Side-chain replacements in a nanobody against a bacterial NTF2 fold domain-containing protein

Target sequence: MNLSHREPSLFSKTAWAVVFALLFSSVAIAEHSYTPPQGFVPDERTAISVAEAILTPIYGSNKIRSERPFKAMLKGDVWVVSGSLPRGWGGGVAVIELRKDDGRVLRVSHGK

Starting nanobody, numbered sequentially along the chain: EVQLVESGGGLVQAGGSLRLSCVASGIISSGYTAAWYRQPPGNERDWVATIYDGDTHYADSVKGRFTVSRDNAKNTLYLQMNSLEPEDTATYYCWDYDADIWGQGTLVTVSS

This is the structural model for those sequences.
Amino acid sequence: MNLSHREPSLFSKTAWAVVFALLFSSVAIAEHSYTPPQGFVPDERTAISVAEAILTPIYGSNKIRSERPFKAMLKGDVWVVSGSLPRGWGGGVAVIELRKDDGRVLRVSHGK
Amino acid sequence: EVQLVESGGGLVQAGGSLRLSCVASGIISSGYTAAWYRQPPGNERDWVATIYDGDTHYADSVKGRFTVSRDNAKNTLYLQMNSLEPEDTATYYCWDYDADIWGQGTLVTVSS
Repeated sequence: MNLSHREPSLFSKTAWAVVFALLFSSVAIAEHSYTPPQGFVPDERTAISVAEAILTPIYGSNKIRSERPFKAMLKGDVWVVSGSLPRGWGGGVAVIELRKDDGRVLRVSHGK
Repeated sequence: EVQLVESGGGLVQAGGSLRLSCVASGIISSGYTAAWYRQPPGNERDWVATIYDGDTHYADSVKGRFTVSRDNAKNTLYLQMNSLEPEDTATYYCWDYDADIWGQGTLVTVSS
């Protein structure tokens, strides 16, 4: 058996260089989406707009307009958006909870 | 103590017009949100119109016929009612959002 083939240092270095080059090229990832730094519901105005858009088909446009102004409060990473009515009014108001980061609807209710 | 006094109600023929007034006494309201509600005979109190920071909103049943406005110098909220129908017969109340108070109401009767 001929051991003169045991000079692998040059070929080993070349093989390693090719493998590294292939690995670095294969880790390149195309980005097809956008993730906003402030989340998909970044502010109060946006939270109110999303809330009314979701609540309107659920409760009707007349009801939702009657509960304006809507107000949004950020609790942790959740927008709590609620309507307004006179104190002592026989009906409740619409409330919706939206996750700031991804806009997920966590809860919808209309008291009474 | 804040008080609201409605006036301008009365008997009117269908197709006629009335202007209601709501005068706030005793306090300069910082609120730019006020509303008109109405209670038809034997029915619950319904929302009619809101003025919110210069913007106006109306129930579908009165849109195009009723106009809410405000004279801040007189602390007075107005409801101009045109093309009145028998279905508009009700006691009309004003409501102030910031004070969360009602007036005593003014009766509007629309005859056919």

All structures and binding outcomes here were computed, and none was measured experimentally.

1. The first step combined the binder replacements H57L and Y58H in CDR2 with Y97L in CDR3, and predicted binding was weaker. H57 had hydrogen-bonded to target R68, and Y97 to target K71, while Y58 only grazed the target. Leucine can form neither bond, but without a reliable model of the complex, the cause remained open.

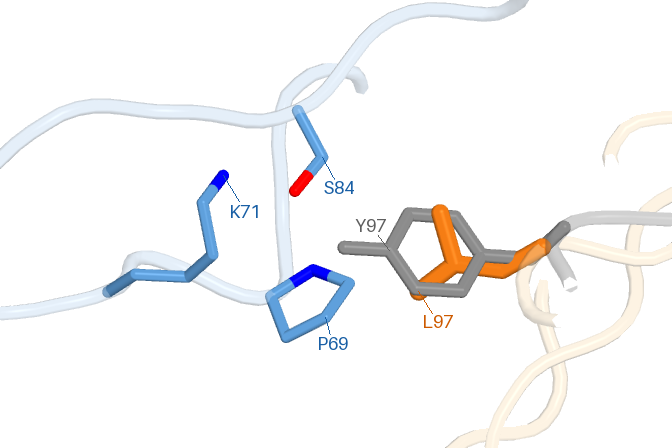
Y97L near target P69, K71 and S84, with the old side chain gray, the new one orange and target residues blue. In every panel, a dashed line is a polar contact in that particular model; the discussion ignores those that don't recur across predictions.

2. H57W alone gave a predicted gain and was carried forward. The histidine had contacted only target R68, whereas the tryptophan lay against both R65 and R68. Its broad aromatic face probably suited the flat, positively charged ends of these arginines, outweighing the loss of hydrogen bonds from binder positions 57 and 97.

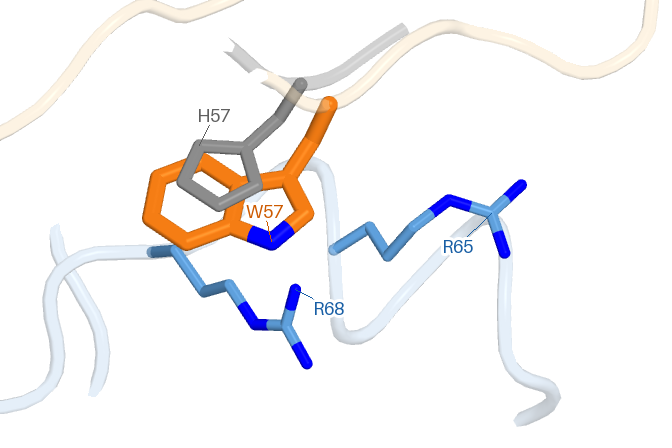
H57W with target R65 and R68.

3. With W57T, W95I and D100W, predicted binding was much weaker. In CDR3, binder W95 had covered target L85 and P86, and D100 had formed a salt bridge with target R87. Two large rings and a charge pair were removed together, and no dependable pose emerged to separate their effects.

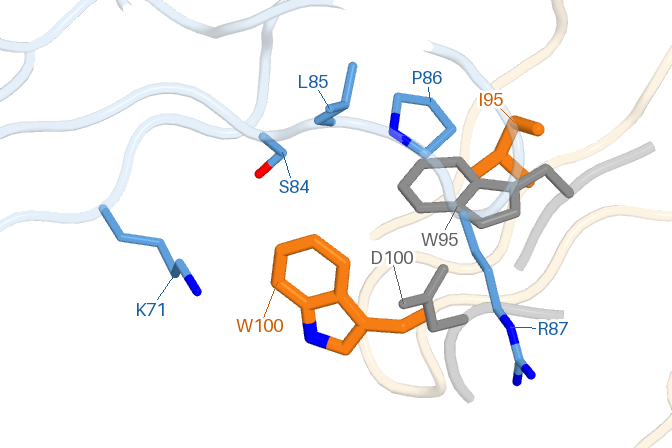
D100W and W95I with target K71 and S84 through R87.

4. W57Q came out behind in the prediction. Glutamine still touched target R65 and R68 and added a hydrogen bond to R68, while binder W102 gained one to the target backbone. These bonds apparently could not substitute for the broad ring.

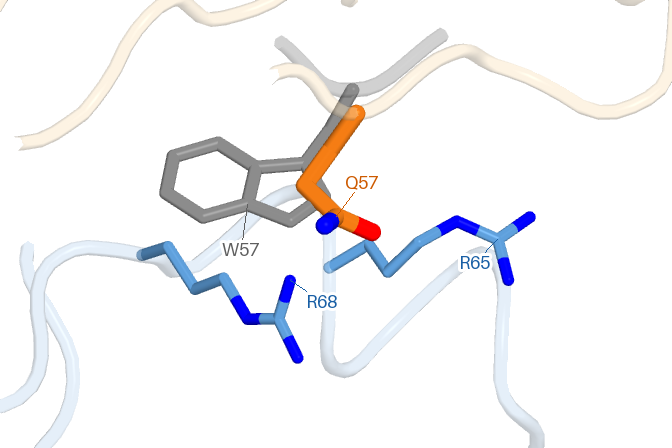
W57Q with target R65 and R68.

5. W57D was predicted to be deleterious. Aspartate formed salt bridges with target R65 and R68 in place of the tryptophan's packing, but binder D100 lost its bridge to target R87. Exposed charges pay a price for shedding water, which may explain why the new pairs fell short.

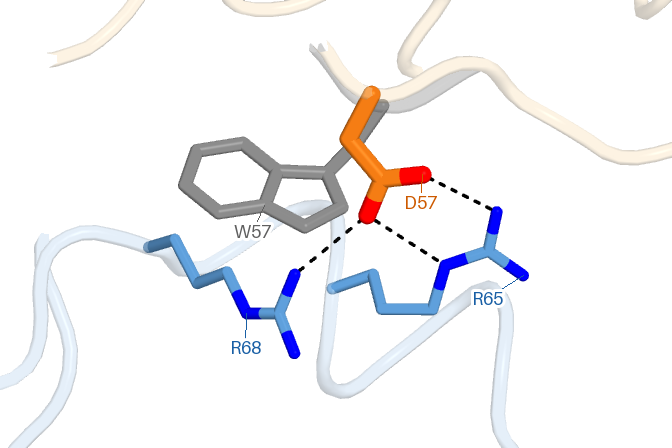
W57D with target R65 and R68.

6. W95Y improved predicted binding and joined W57 in the best design so far. Tyrosine gave up target L85, kept P86 and hydrogen-bonded to the backbone of R87. Nearby, binder Y97 traded target P69 for P86. The smaller ring may have let CDR3 settle better against this loop.

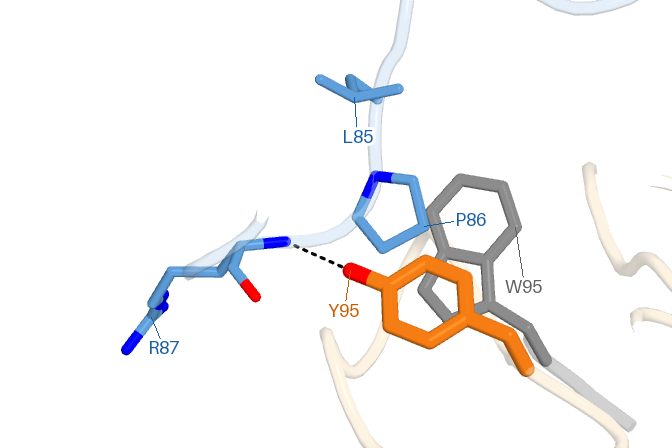
W95Y with target L85, P86 and R87.

7. The step combining T33M, Y97E and D100S brought a large predicted loss. Binder T33, in CDR1, had rested on target P69, Y97 on target S84 through P86, and D100 on target R87. Added bulk, a missing ring or the missing salt bridge could each have contributed, but the variant could not be placed with confidence.

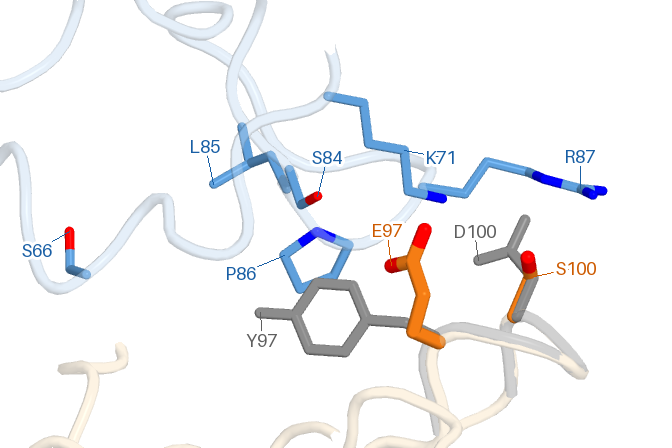
D100S and Y97E, laid onto the earlier design's pose, with target S66, K71 and S84 through R87.

8. Y32E, W57T and Y95W together reduced predicted binding. Binder position 32 had no stable target contact in either form. T57 hydrogen-bonded to target R65 but no longer reached R68, and W95 regained target L85 while losing the backbone bond to R87. Both changes removed residues favored in earlier steps, which plausibly accounted for the loss.

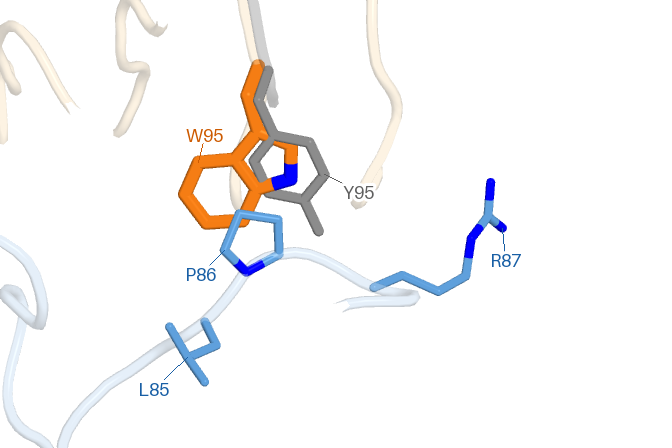
Y95W with target L85, P86 and R87.

9. Predicted binding was stronger with G31L, Y52H and D100E, and all three were carried forward. Binder position 31 still made no lasting contact, and H52 in CDR2 lay against target P69 as the tyrosine had. E100 kept the salt bridge to target R87 but lost the bond to its backbone. These contacts did not explain the gain, and no replacement could be credited individually.

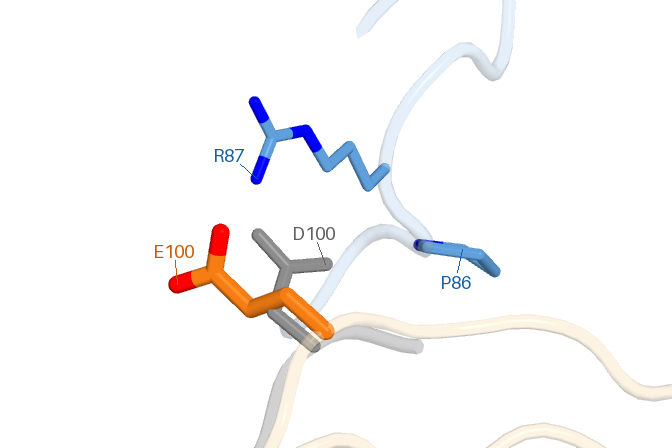
D100E with target P86 and R87.

10. Y95E came out far behind in the prediction. Glutamate retained the contact with target P86 and the backbone bond to R87, but binder W102 lost both of its equivalent interactions. A negative charge beside the nonpolar proline was probably costly and may have disturbed the neighboring tryptophan.

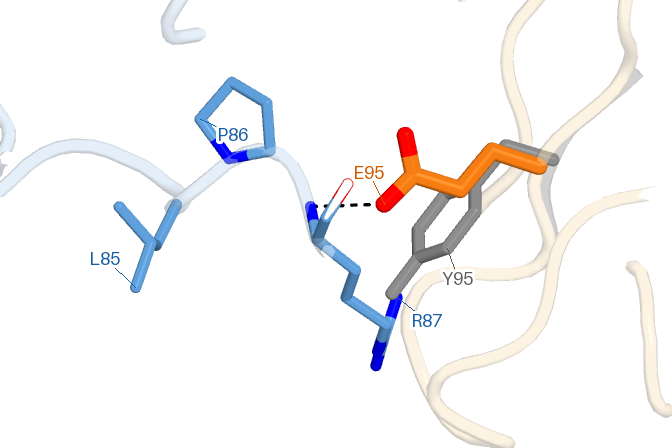
Y95E with target L85, P86 and R87.

11. Y95A was predicted to be neutral, so tyrosine stayed. Alanine still touched target P86 but lost the packing and backbone bond at R87, while binder Y97 picked up target L85. The tyrosine's ring and bond thus seemed dispensable, suggesting that glutamate had suffered from what it introduced.

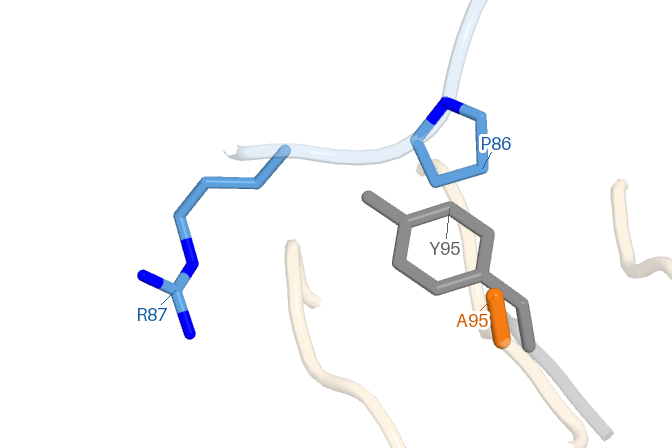
Y95A with target P86 and R87.

12. T33L alone made predicted binding much weaker. Threonine had sat against target P69, and the leucine variant yielded no trustworthy pose. The site may have been too tight for a longer side chain, or may have depended on threonine's shape or hydroxyl.

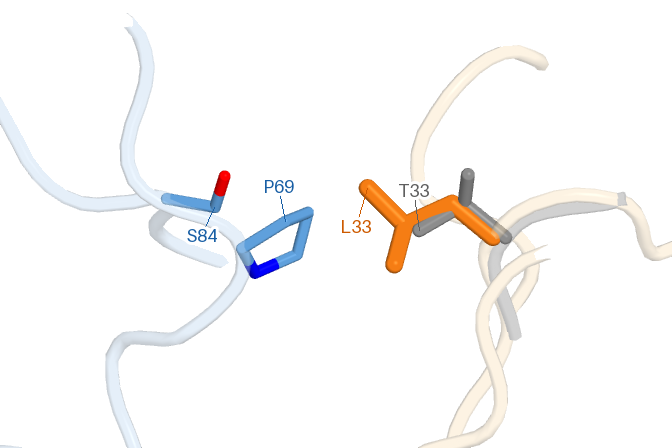
T33L, laid onto the earlier design's pose, with target P69 and S84.

13. T33L together with T50Y and Y97H produced a large predicted loss. Binder T50 in CDR2 had only brushed target R68, and Y97 had covered target S84 and P86. The model could not position this variant reliably. Since T33L had caused such a loss by itself, little could be learned about the other two replacements.

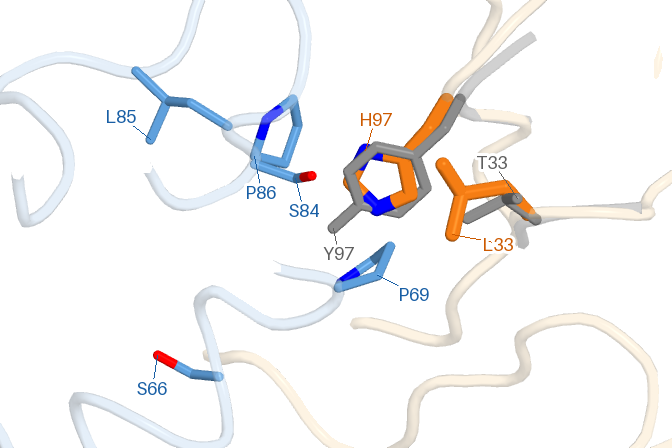
Y97H and T33L, laid onto the earlier design's pose, with target S66, P69 and S84 through P86.

14. For W57F, Y95R and E100P, predicted binding was greatly reduced. F57 kept target R65 and R68 but missed P69, which W57 by then also reached. R95 retained the backbone bond to target R87, though it placed like charges close together, and P100 could not form the salt bridge. The binder shifted, with its T33 leaving target P69 and its W102 leaving target P86. Any of the replacements could have contributed.

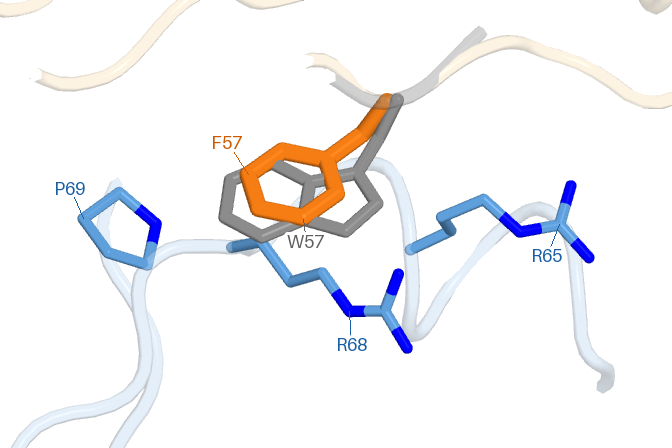
W57F with target R65, R68 and P69.

15. Y58F left predicted binding essentially unchanged and was not kept. Both binder residues made the same backbone hydrogen bond to target R65, so the tyrosine hydroxyl appeared to add little.

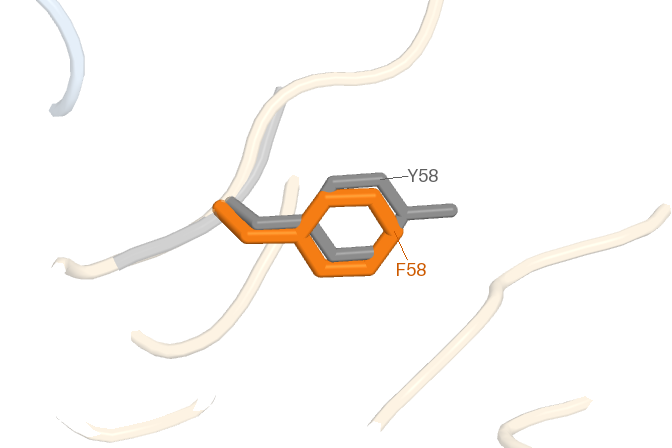
Y58F, with no target residue close enough to be drawn.

16. W57D, now made in the design from step 9, was predicted to be strongly deleterious. Aspartate touched target R65 and R68, formed a salt bridge only with R68, and lost P69. As in step 5, an opposite charge seemed a poor exchange for broad aromatic coverage.

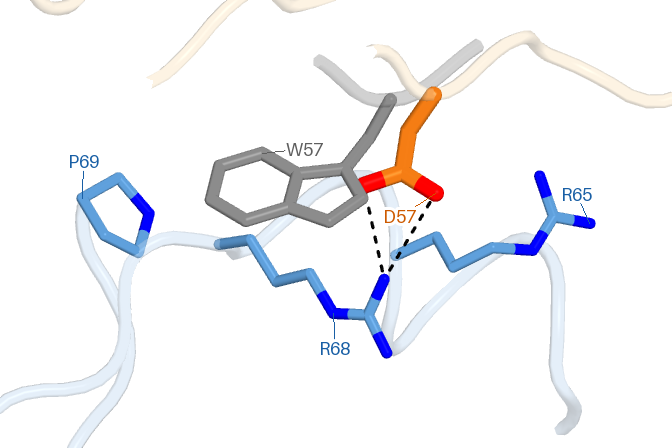
W57D with target R65, R68 and P69.

17. H52G, Y58R and Y97W came out about level in the prediction and were not adopted. G52 lost target P69, while R58 preserved the backbone bond to target R65. W97 added target P69 and L85 to the contacts with S84 and P86, and binder E100 lost its packing against target R87. The larger ring may have offset the losses, although no replacement was tested alone.

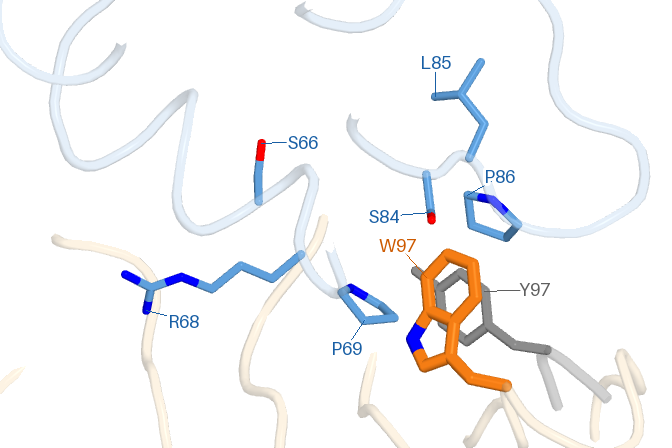
Y97W with target S66, R68, P69 and S84 through P86.

The best design overall came from step 9 and carried G31L, Y52H, H57W, W95Y and D100E. Its predicted binding was much stronger than that of the starting nanobody, and its interface was modelled with confidence.

Final sequence: EVQLVESGGGLVQAGGSLRLSCVASGIISSLYTAAWYRQPPGNERDWVATIHDGDTWYADSVKGRFTVSRDNAKNTLYLQMNSLEPEDTATYYCYDYDAEIWGQGTLVTVSS

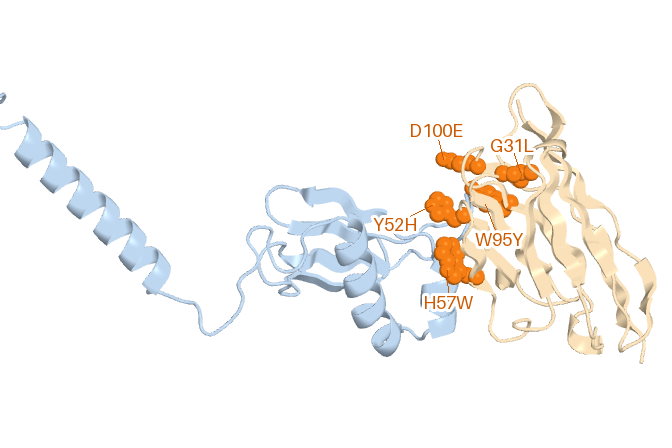
The whole final complex, with the target pale blue, the binder pale orange and side chains that differ from the start as orange spheres.

The predictions favored a binder that covered two target patches. The first comprised helical N62, R65 and S66 and the following loop residues R68 and P69. Here the clearest preference was tryptophan at binder position 57, spanning both arginines and P69, ahead of histidine, glutamine or aspartate. Beside P69, the small binder T33 was strongly preferred to leucine. Binder framework residues W47, against target R65 and S66, and D60, bonded to target N62 and R65, completed this patch but were never varied. Binder position 58 bonded through its backbone and accepted different side chains.

The second patch was the target loop from S84 to W89. At binder position 95, the predictions favored an uncharged residue smaller than tryptophan, with tyrosine and alanine about equal. They were also consistent with a large aromatic at binder position 97 and an acidic residue at 100 facing target R87, although neither was varied alone. The untouched binder framework residues Y37, R45 and W102 packed around target W89, with the two aromatics also meeting P86. The changes most clearly disfavored by the predictions were leucine at binder position 33, a negative charge at 95, and trading the tryptophan at 57 for a smaller polar residue, even one that offered new hydrogen bonds or salt bridges.